A binder at this site faces two kinds of chemistry side by side. The target, a 3'-5' exonuclease (possibly a single domain) from an unclassified Chryseobacterium, presents a cluster of carboxylates beside a largely nonpolar stretch of strands and helix. Acidic groups are costly to bury without polar partners, while hydrocarbon surfaces call for a close fit.

Target sequence: MKTTENILIVDLEATCWKNRPPRGQESEIIEIGACIMNAKTGKISKNEGILVKPRHSKVSPFCTELTTLTQNMLDSEGILLDDAFDILRAEYDSEELTWASYGNYDLNMLQNQARRFYLDYPMSDDHINVKTLFG

Starting binder: MKKKIISLRELQDENKKYRNKRLSIMALLILAIIEFENGDGDAVKKFLKDNGLEEYFDLSEKELRKAIYEFAEEFLKKR

Computed backbone of the complex, before any changes:
């Protein structure tokens, strides 16, 4: 059962390039920023960054400048996307909560990455695009 | 308007602080939408106080709404 009192807020970072990606590389999720906000009080809990190791791409210097993430950070502490999705389900109740992002990029990226890696999509159907709500 | 966005941007930006800042701004946007549409900004002011952002207390509701939107566009949009 979905609840409107808690909202899962998500902000993704992904491998990226100044121009086009090198041949054989496409953007992959490298950090899932997540927290739970109580919509009644504004209280934030479970504020974490889940680092994800890219499978087929590398963190470029441009990507590091934009995201603050380095290849060494991901090599050291990054987990598989499968495991990151499991954390979202188990620790963030991601299949039940209304969730929010700024714009549709994060929604599209999660859908695309789930499809690309043959993973079950981890988020509920109740998505808030904060950009359109505010404008 | 710029000075208000610049003040939020003056927070130190480390990997963890950068992520926390972006998530806090998004939370502030959601909370502001809920509270302004329901006619009360007190929860927004409480959120600002709880996160060390008291410098924005003296803004009117319209000014705060505009400042939050402009700040969010600068920090949260993706390429």
């Amino acid at each position: 059962m979905k609840t409107t009192e808690n909202i899962l807020i998500v902000d993704l970072e992904a491998t990226c390039w100044k121009n086009r990606p090198p041949r054989g590389q496409e953007s992959e999720i490298i950090e899932i920023g997540a927290c739970i906000m109580n919509a009644k009080t504004g209280k934030i809990s479970k504020n974490e960054g889940i680092l994800v190791k890219p499978r087929h791409s590398k963190v470029s210097p441009f990507c590091t400048e934009l995201t603050t993430l380095t290849q060494n950070m991901l090599d050291s502490e990054g987990i598989l996307l499968d495991d990151a999705f499991d954390i979202l389900r188990a620790e963030y109740d991601s299949e039940e909560l209304t969730w929010a992002s700024y714009g549709n990029y994060d929604l599209n990226m999660l859908q695309n990455q789930a499809r690309r890696f043959y993973l079950d999509y981890p988020m509920s159907d109740d998505h808030i695009n904060v950009k359109t709500l505010f404008g | 308007m710029k000075k208000k966005i610049i003040s939020l941007r003056e927070l130190q930006d480390e990997n963890k602080k950068y992520r926390n800042k972006r998530l806090s701004i998004m939370a502030l946007l959601i909370l502001a939408i809920i509270e302004f549409e329901n006619g009360d900004g007190d929860a927004v002011k409480k959120f600002l106080k709880d996160n060390g952002l008291e410098e924005y207390f003296d803004l009117s509701e319209k000014e705060l709404r505009k400042a939050i939107y402009e700040f969010a566009e600068e920090f949260l949009k993706k390429r």

The binder lays its first helix across both surfaces, with its third helix and tail alongside. Each round alters the parent sequence, the best design up to that point. All structures and binding effects here are computed, not measured, and may be mistaken.

## Round 1: positions 15 and 22

Asn15Gln/Arg22Ile is predicted to impair binding. In the parent's first helix, Asn15 hydrogen-bonds to target Thr68 and touches Met73, while Arg22 forms salt bridges with target Asp11 and Glu13. The variant cannot be placed reliably. Putting a hydrocarbon beside two carboxylates is a plausible cause, though Gln15 may share the blame.

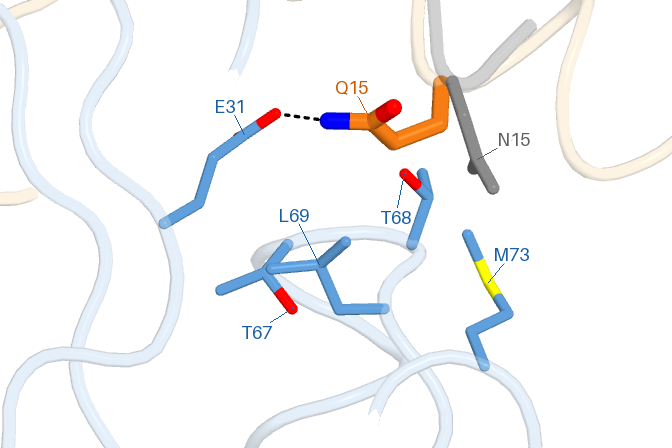
Asn15Gln near target Glu31, Thr68 and Met73, with the old side chain gray, the new one orange and target residues blue. The close-ups each come from a single predicted structure, whose polar contacts are dashed; a bond that most other predictions lack is treated as absent in the text.

## Round 2: position 33

With Ile33Leu, predicted binding is essentially unchanged. Both isomers rest against target Leu133 and Phe134, suggesting that this nonpolar patch accepts either branching pattern. The parent stays.

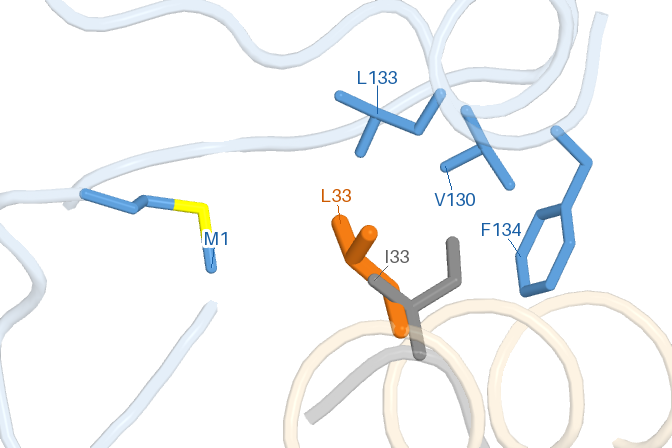
Ile33Leu with target Val130, Leu133 and Phe134.

## Round 3: positions 47 and 65

Phe47Leu/Arg65Glu leaves the modelled interaction about as strong, and is not kept. The binder's second helix loses a faint contact with target Gly42 and Ile44. In its third helix, Glu65 meets target Phe134 as arginine did, so charge seems to matter little there.

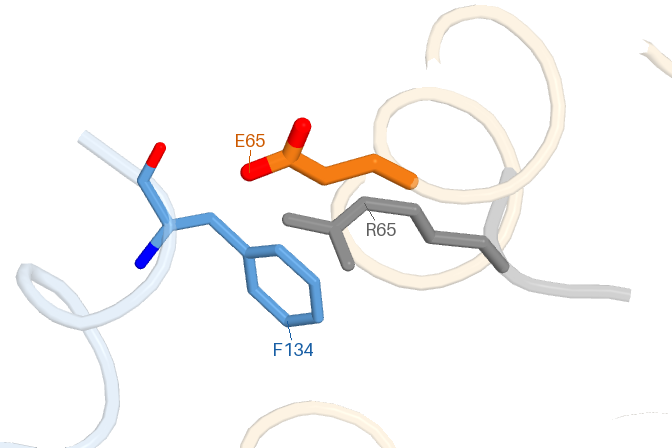
Arg65Glu beside target Phe134.

## Round 4: position 23

Leu23Val has no clear effect on expected affinity. Leucine spans target Ile9, Gly33, Ala34 and Cys35, whereas the shorter valine retains only Cys35. The contacts do not explain why this loss is tolerated. Leucine remains.

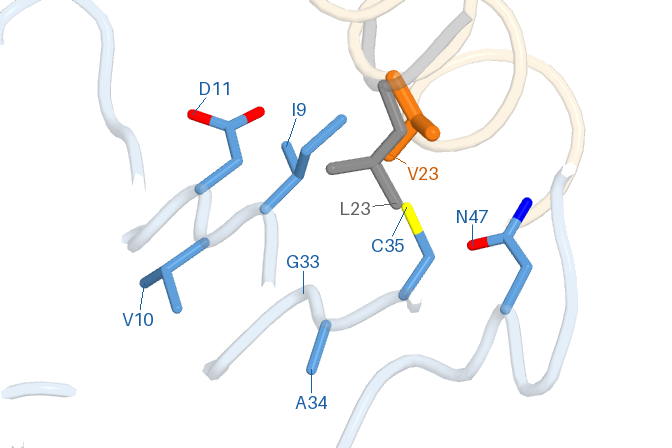
Leu23Val among target Ile9, Gly33, Ala34 and Cys35.

## Round 5: positions 72 and 73

The modelled interface deteriorates with Ala72Lys/Glu73Gln. Lys72 reaches target Tyr102 and Phe134, but Gln73 drops the glutamate's hydrogen bond to Tyr102, and binder Tyr69 leaves Phe134. The longer residue at 72 may disturb how the third helix sits, although the two effects cannot be separated.

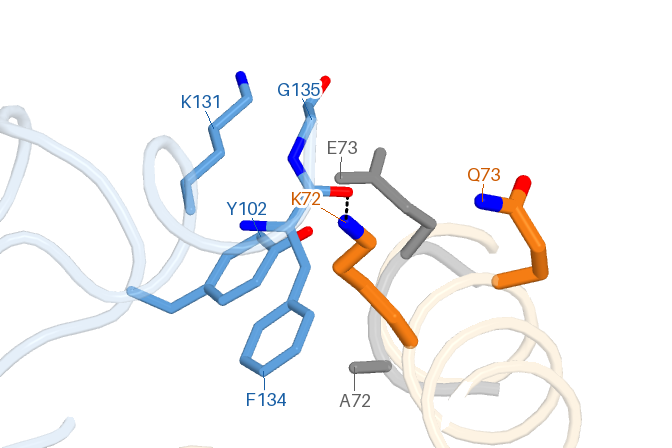
Ala72Lys/Glu73Gln near target Tyr102 and Phe134.

## Round 6: position 22

Arg22His is expected to reduce affinity, and its placement on the target becomes uncertain. Histidine is shorter than arginine and mostly uncharged at neutral pH, making it a poor partner for target Asp11 and Glu13. Made alone, this substitution points to a real role for the arginine in the model.

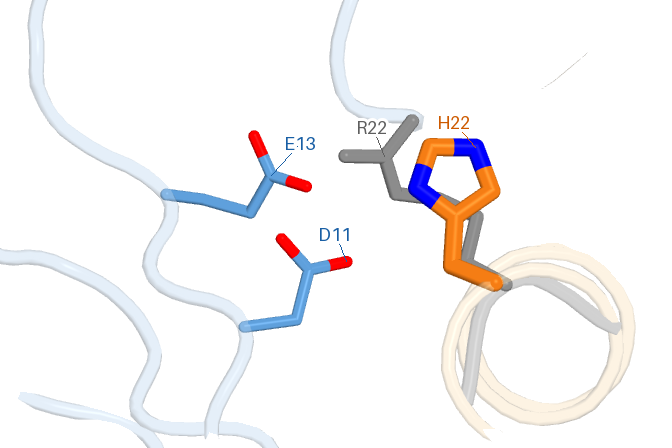
Arg22His with target Asp11 and Glu13.

## Round 7: positions 72 and 73

Ala72Ile/Glu73Met is predicted to bind worse. The parent has a small alanine grazing target Tyr102 and a glutamate hydrogen-bonded to it; the variant has no dependable bound arrangement. As in round 5, added bulk at 72 or loss of the carboxylate could be responsible.

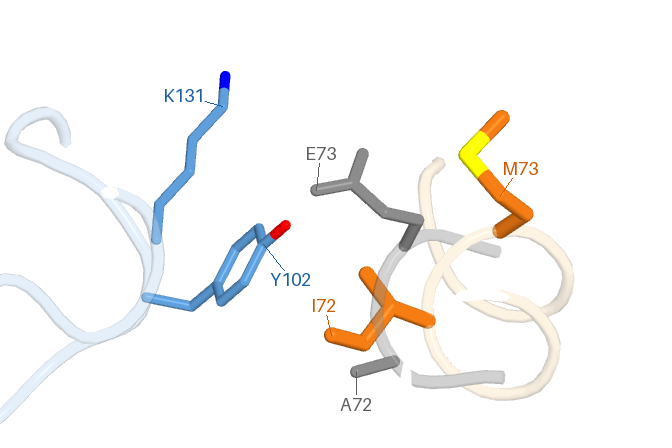
Ala72Ile/Glu73Met near target Tyr102 and Lys131.

## Round 8: positions 26 and 69

Met26Gln/Tyr69Leu makes little difference to predicted binding and is set aside. Gln26 keeps methionine's contacts with target Ile9, Ser101 and Tyr102, loses Asp11, and hydrogen-bonds to the backbone of Val10 and Tyr102. Those bonds may offset the cost of burying an amide. Binder Leu69 takes over tyrosine's contact with target Phe134.

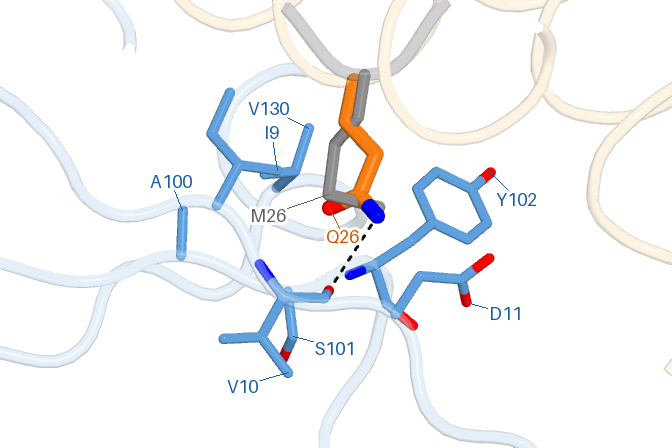
Met26Gln among target Ile9, Val10, Ser101 and Tyr102.

## Round 9: position 18

Expected affinity holds steady with Tyr18His. Either ring leans on target Thr68, so tyrosine's extra size appears to add little. The parent is unchanged.

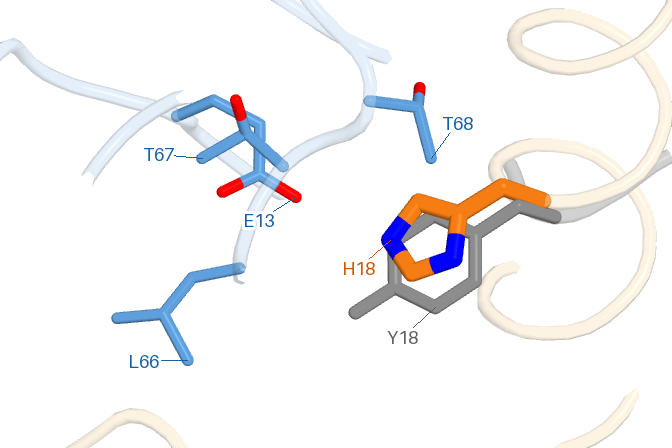
Tyr18His beside target Leu66, Thr67 and Thr68.

## Round 10: positions 2 and 23

Lys2Ser/Leu23Val is predicted to bind about as well as the parent, which stays. Position 2, in the binder's opening loop, has no lasting target contact in either form. Val23 again gives up target Ile9, Gly33 and Ala34, this time touching Cys35 and Ile44, which supports some tolerance of a smaller aliphatic residue.

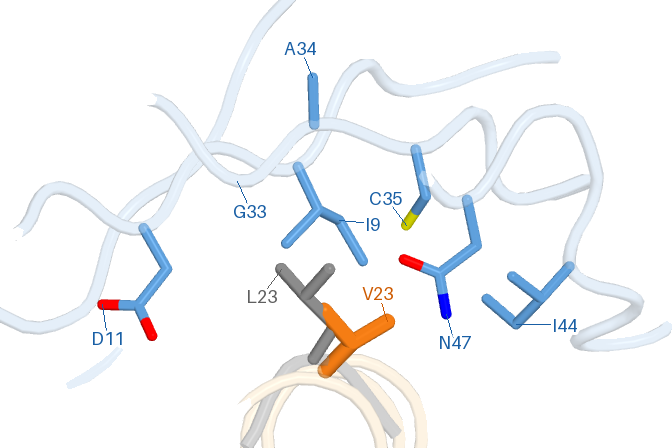
Leu23Val with target Ile9, Cys35 and Ile44.

## Round 11: positions 19 and 69

Arg19Ile/Tyr69Lys is predicted to improve binding. Binder Arg19 had a salt bridge to target Glu31 and lay along Gly33, Glu48 and Gly49; isoleucine fits against Asp11, Glu31 and Gly33. Nearby, binder Leu23 gains target Val10 and Asn47, while Lys69 preserves the contact with target Phe134.

A compact side chain at 19 may let the first helix seat more snugly, but neither substitution is tested alone. The gain comes despite further polar losses, including binder Arg22's bridge to Glu13 and binder Glu73's bond to Tyr102. This variant becomes the parent sequence.

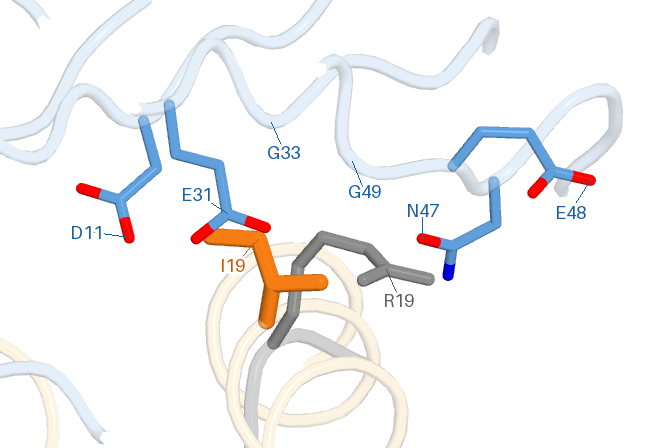
Arg19Ile with target Asp11, Glu31, Gly33 and Glu48.

## Round 12: positions 8 and 30

The modelled interaction gets weaker with Leu8Asp/Ile30Asp. Binder Leu8 had rested on target Met73, and Ile30 had filled a patch made of target Ile7, Ile9, Met37 and Val130. Both aspartates only brush these surfaces. Each probably sacrifices hydrophobic contact, and Asp30 also brings a charge into nonpolar surroundings.

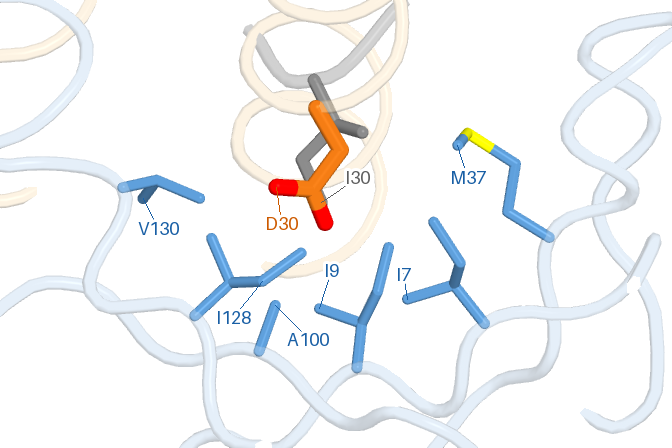
Ile30Asp among target Ile7, Ile9, Met37 and Val130.

## Round 13: positions 51 and 65

Asn51Tyr/Arg65Tyr is expected to enhance affinity and is carried forward. In the second helix, Tyr51 just reaches target Ile44, where asparagine had no steady contact. Tyr65 skims target Phe134, as the parent's arginine did. Elsewhere, binder Asn20 gains hydrogen bonds to target Asn47 and binder Ala43 meets target Thr41. The tyrosines' light contacts hardly explain the gain, and an adjustment in how the helices sit may contribute.

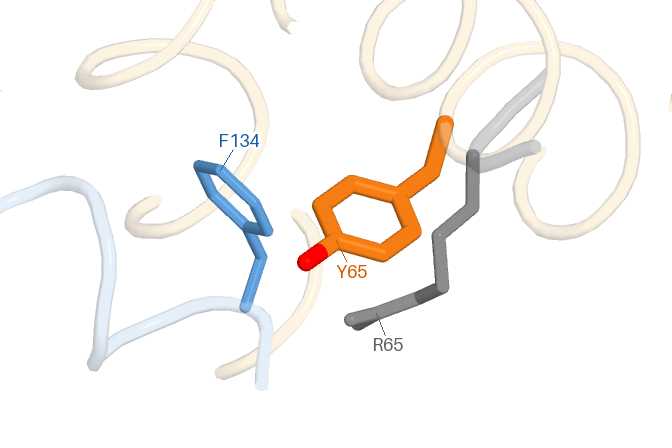
Arg65Tyr beside target Phe134.

## Round 14: position 31

Predicted binding is worse after Leu31Val. Leucine in the first helix reaches both target Met37 and Gly42, but valine reaches only Gly42. Losing that nonpolar contact is a likely cost, and valine also suits a helix less well.

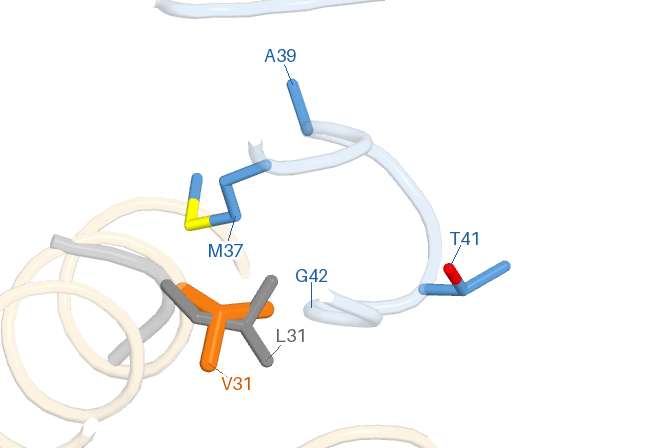
Leu31Val with target Met37, Thr41 and Gly42.

## Round 15: positions 17 and 46

Lys17Asp/Lys46Ser neither strengthens nor weakens the modelled interaction appreciably, and is not adopted. Position 17 loses a marginal contact with target Glu31, while Ser46 picks up one with target Thr41. Both lysines appear peripheral.

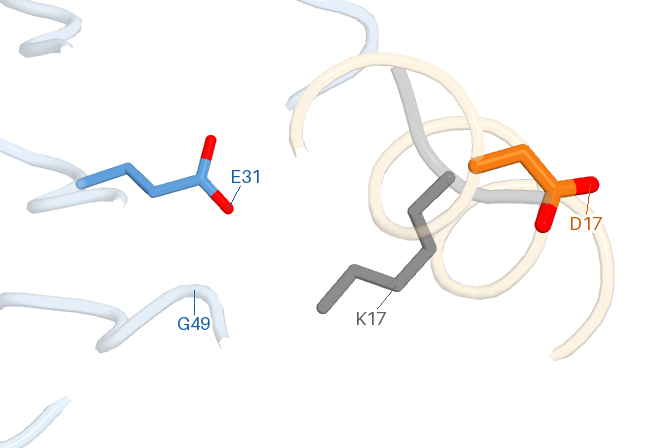
Lys17Asp near target Glu31 and Gly49.

## Round 16: positions 18 and 34

For Tyr18Pro/Ile34Met, expected affinity stays roughly level. Tyrosine by now only grazes the target around Thr68, and proline keeps a trace of that contact. Met34 extends from target Met1 to Thr3 and Ala39. Its added reach might offset proline's usual cost to a helix, or both effects may be small. The parent stands.

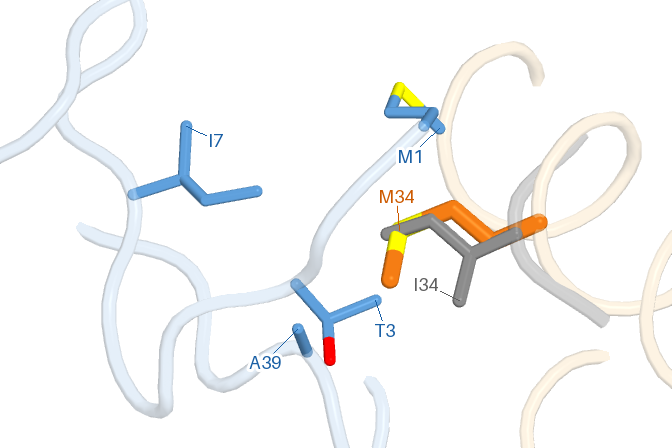
Ile34Met with target Met1, Thr3 and Ala39.

## Round 17: positions 22 and 26

Arg22Lys/Met26Leu is predicted to impair binding. Yet Lys22 bridges to target Asp11 and Glu13, where the parent's arginine bridges only to Asp11, and Leu26 keeps methionine's contacts with target Ile9, Ser101, Tyr102 and Val130. Apart from binder Ala27 leaving target Met37, the contacts offer little explanation. Arginine's flat guanidinium group or methionine's unbranched chain may fit better.

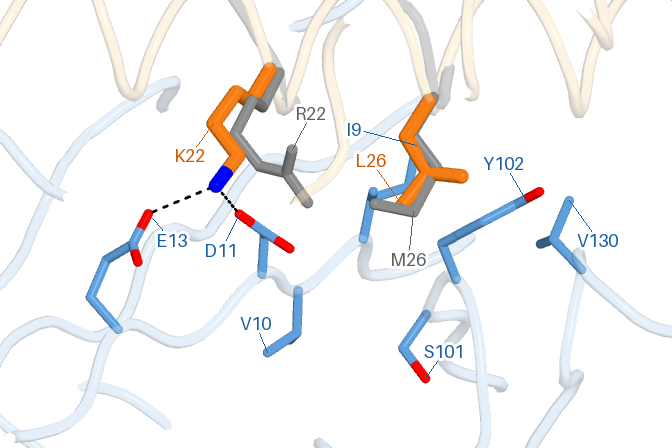
Arg22Lys/Met26Leu with target Ile9, Asp11, Glu13 and Tyr102.

## Round 18: positions 31 and 73

With Leu31Gln/Glu73Tyr, the modelled interface deteriorates. Gln31 still meets target Met37 and Gly42 and adds a hydrogen bond to the Gly42 backbone. Binder position 73 trades contact with target Phe134 for a glancing one with Tyr102. Either change could be at fault, but taken with round 14, the result suggests that position 31 needs both reach and nonpolar character.

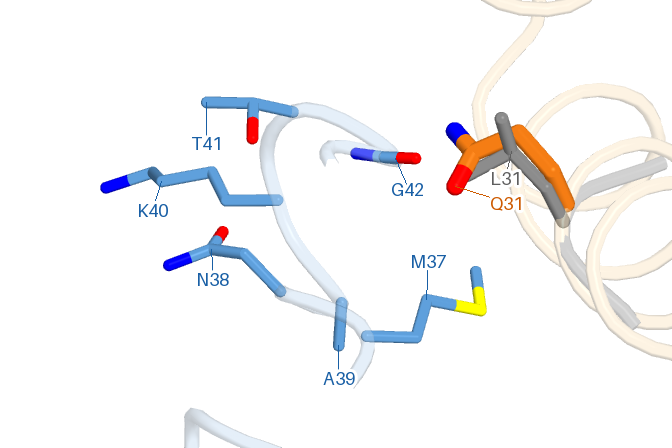
Leu31Gln with target Met37, Thr41 and Gly42.

## Round 19: position 24

The modelled interaction gets stronger with Ser24Glu, which is kept. Serine hydrogen-bonded to target Asn47, whereas glutamate lies against target Ile44, presumably through its methylene groups. Further along the first helix, binder Asn15 gains hydrogen bonds to target Glu31 and Thr68, and binder Gln12 meets target Met73, while Asn20 loses its bonds to Asn47. Similar shifts occur in round 14, so the Ile44 contact or glutamate's greater helix propensity is the likelier explanation.

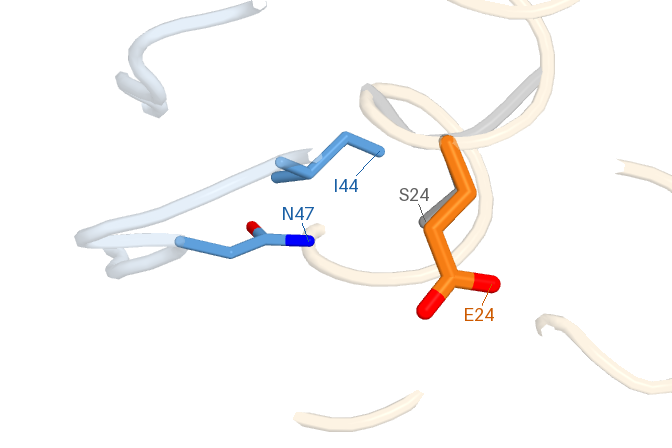
Ser24Glu beside target Ile44 and Asn47.

## What the site asks of a binder

The best design combines Arg19Ile/Tyr69Lys, Asn51Tyr/Arg65Tyr and Ser24Glu. It is predicted to bind far better than the starting binder, with a confidently modelled interface.

Final binder: MKKKIISLRELQDENKKYINKRLEIMALLILAIIEFENGDGDAVKKFLKDYGLEEYFDLSEKELYKAIKEFAEEFLKKR

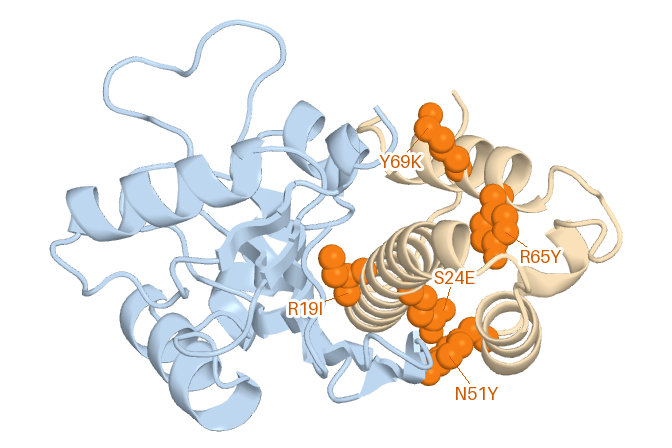
The final complex, with the target pale blue, the binder pale orange and side chains that differ from the start shown as orange spheres.

The predictions favor a first helix with a mostly nonpolar face. Binder Leu23, Met26, Ala27, Leu29, Ile30, Leu31 and Ile33 cover the target from Ile9, Cys35 and Met37 across to Tyr102, Val130 and Phe134. Leucine is preferred at 31, whereas 23 tolerates valine, 33 leucine and 26, in one pairing, glutamine.

At the acidic cluster, the models favor arginine at binder position 22, paired with target Asp11, while binder Lys78 bridges to Glu13. Not every carboxylate needs a countercharge, since Ile19 is accommodated beside target Glu31, which hydrogen-bonds to binder Asn15. Around the rim, binder Glu24 and Tyr51 lie against target Ile44, and Lys69 against Phe134. Of the substitutions retained, only Ser24Glu has a predicted benefit shown on its own.

The predictions argue against replacing Arg22 or shortening Leu31. Less certainly, because these changes come only in pairs, they discourage aspartate at the nonpolar positions 8 and 30, larger residues at 72 and replacements for Glu73. Added hydrogen bonds or salt bridges do not by themselves ensure better predicted binding at this site.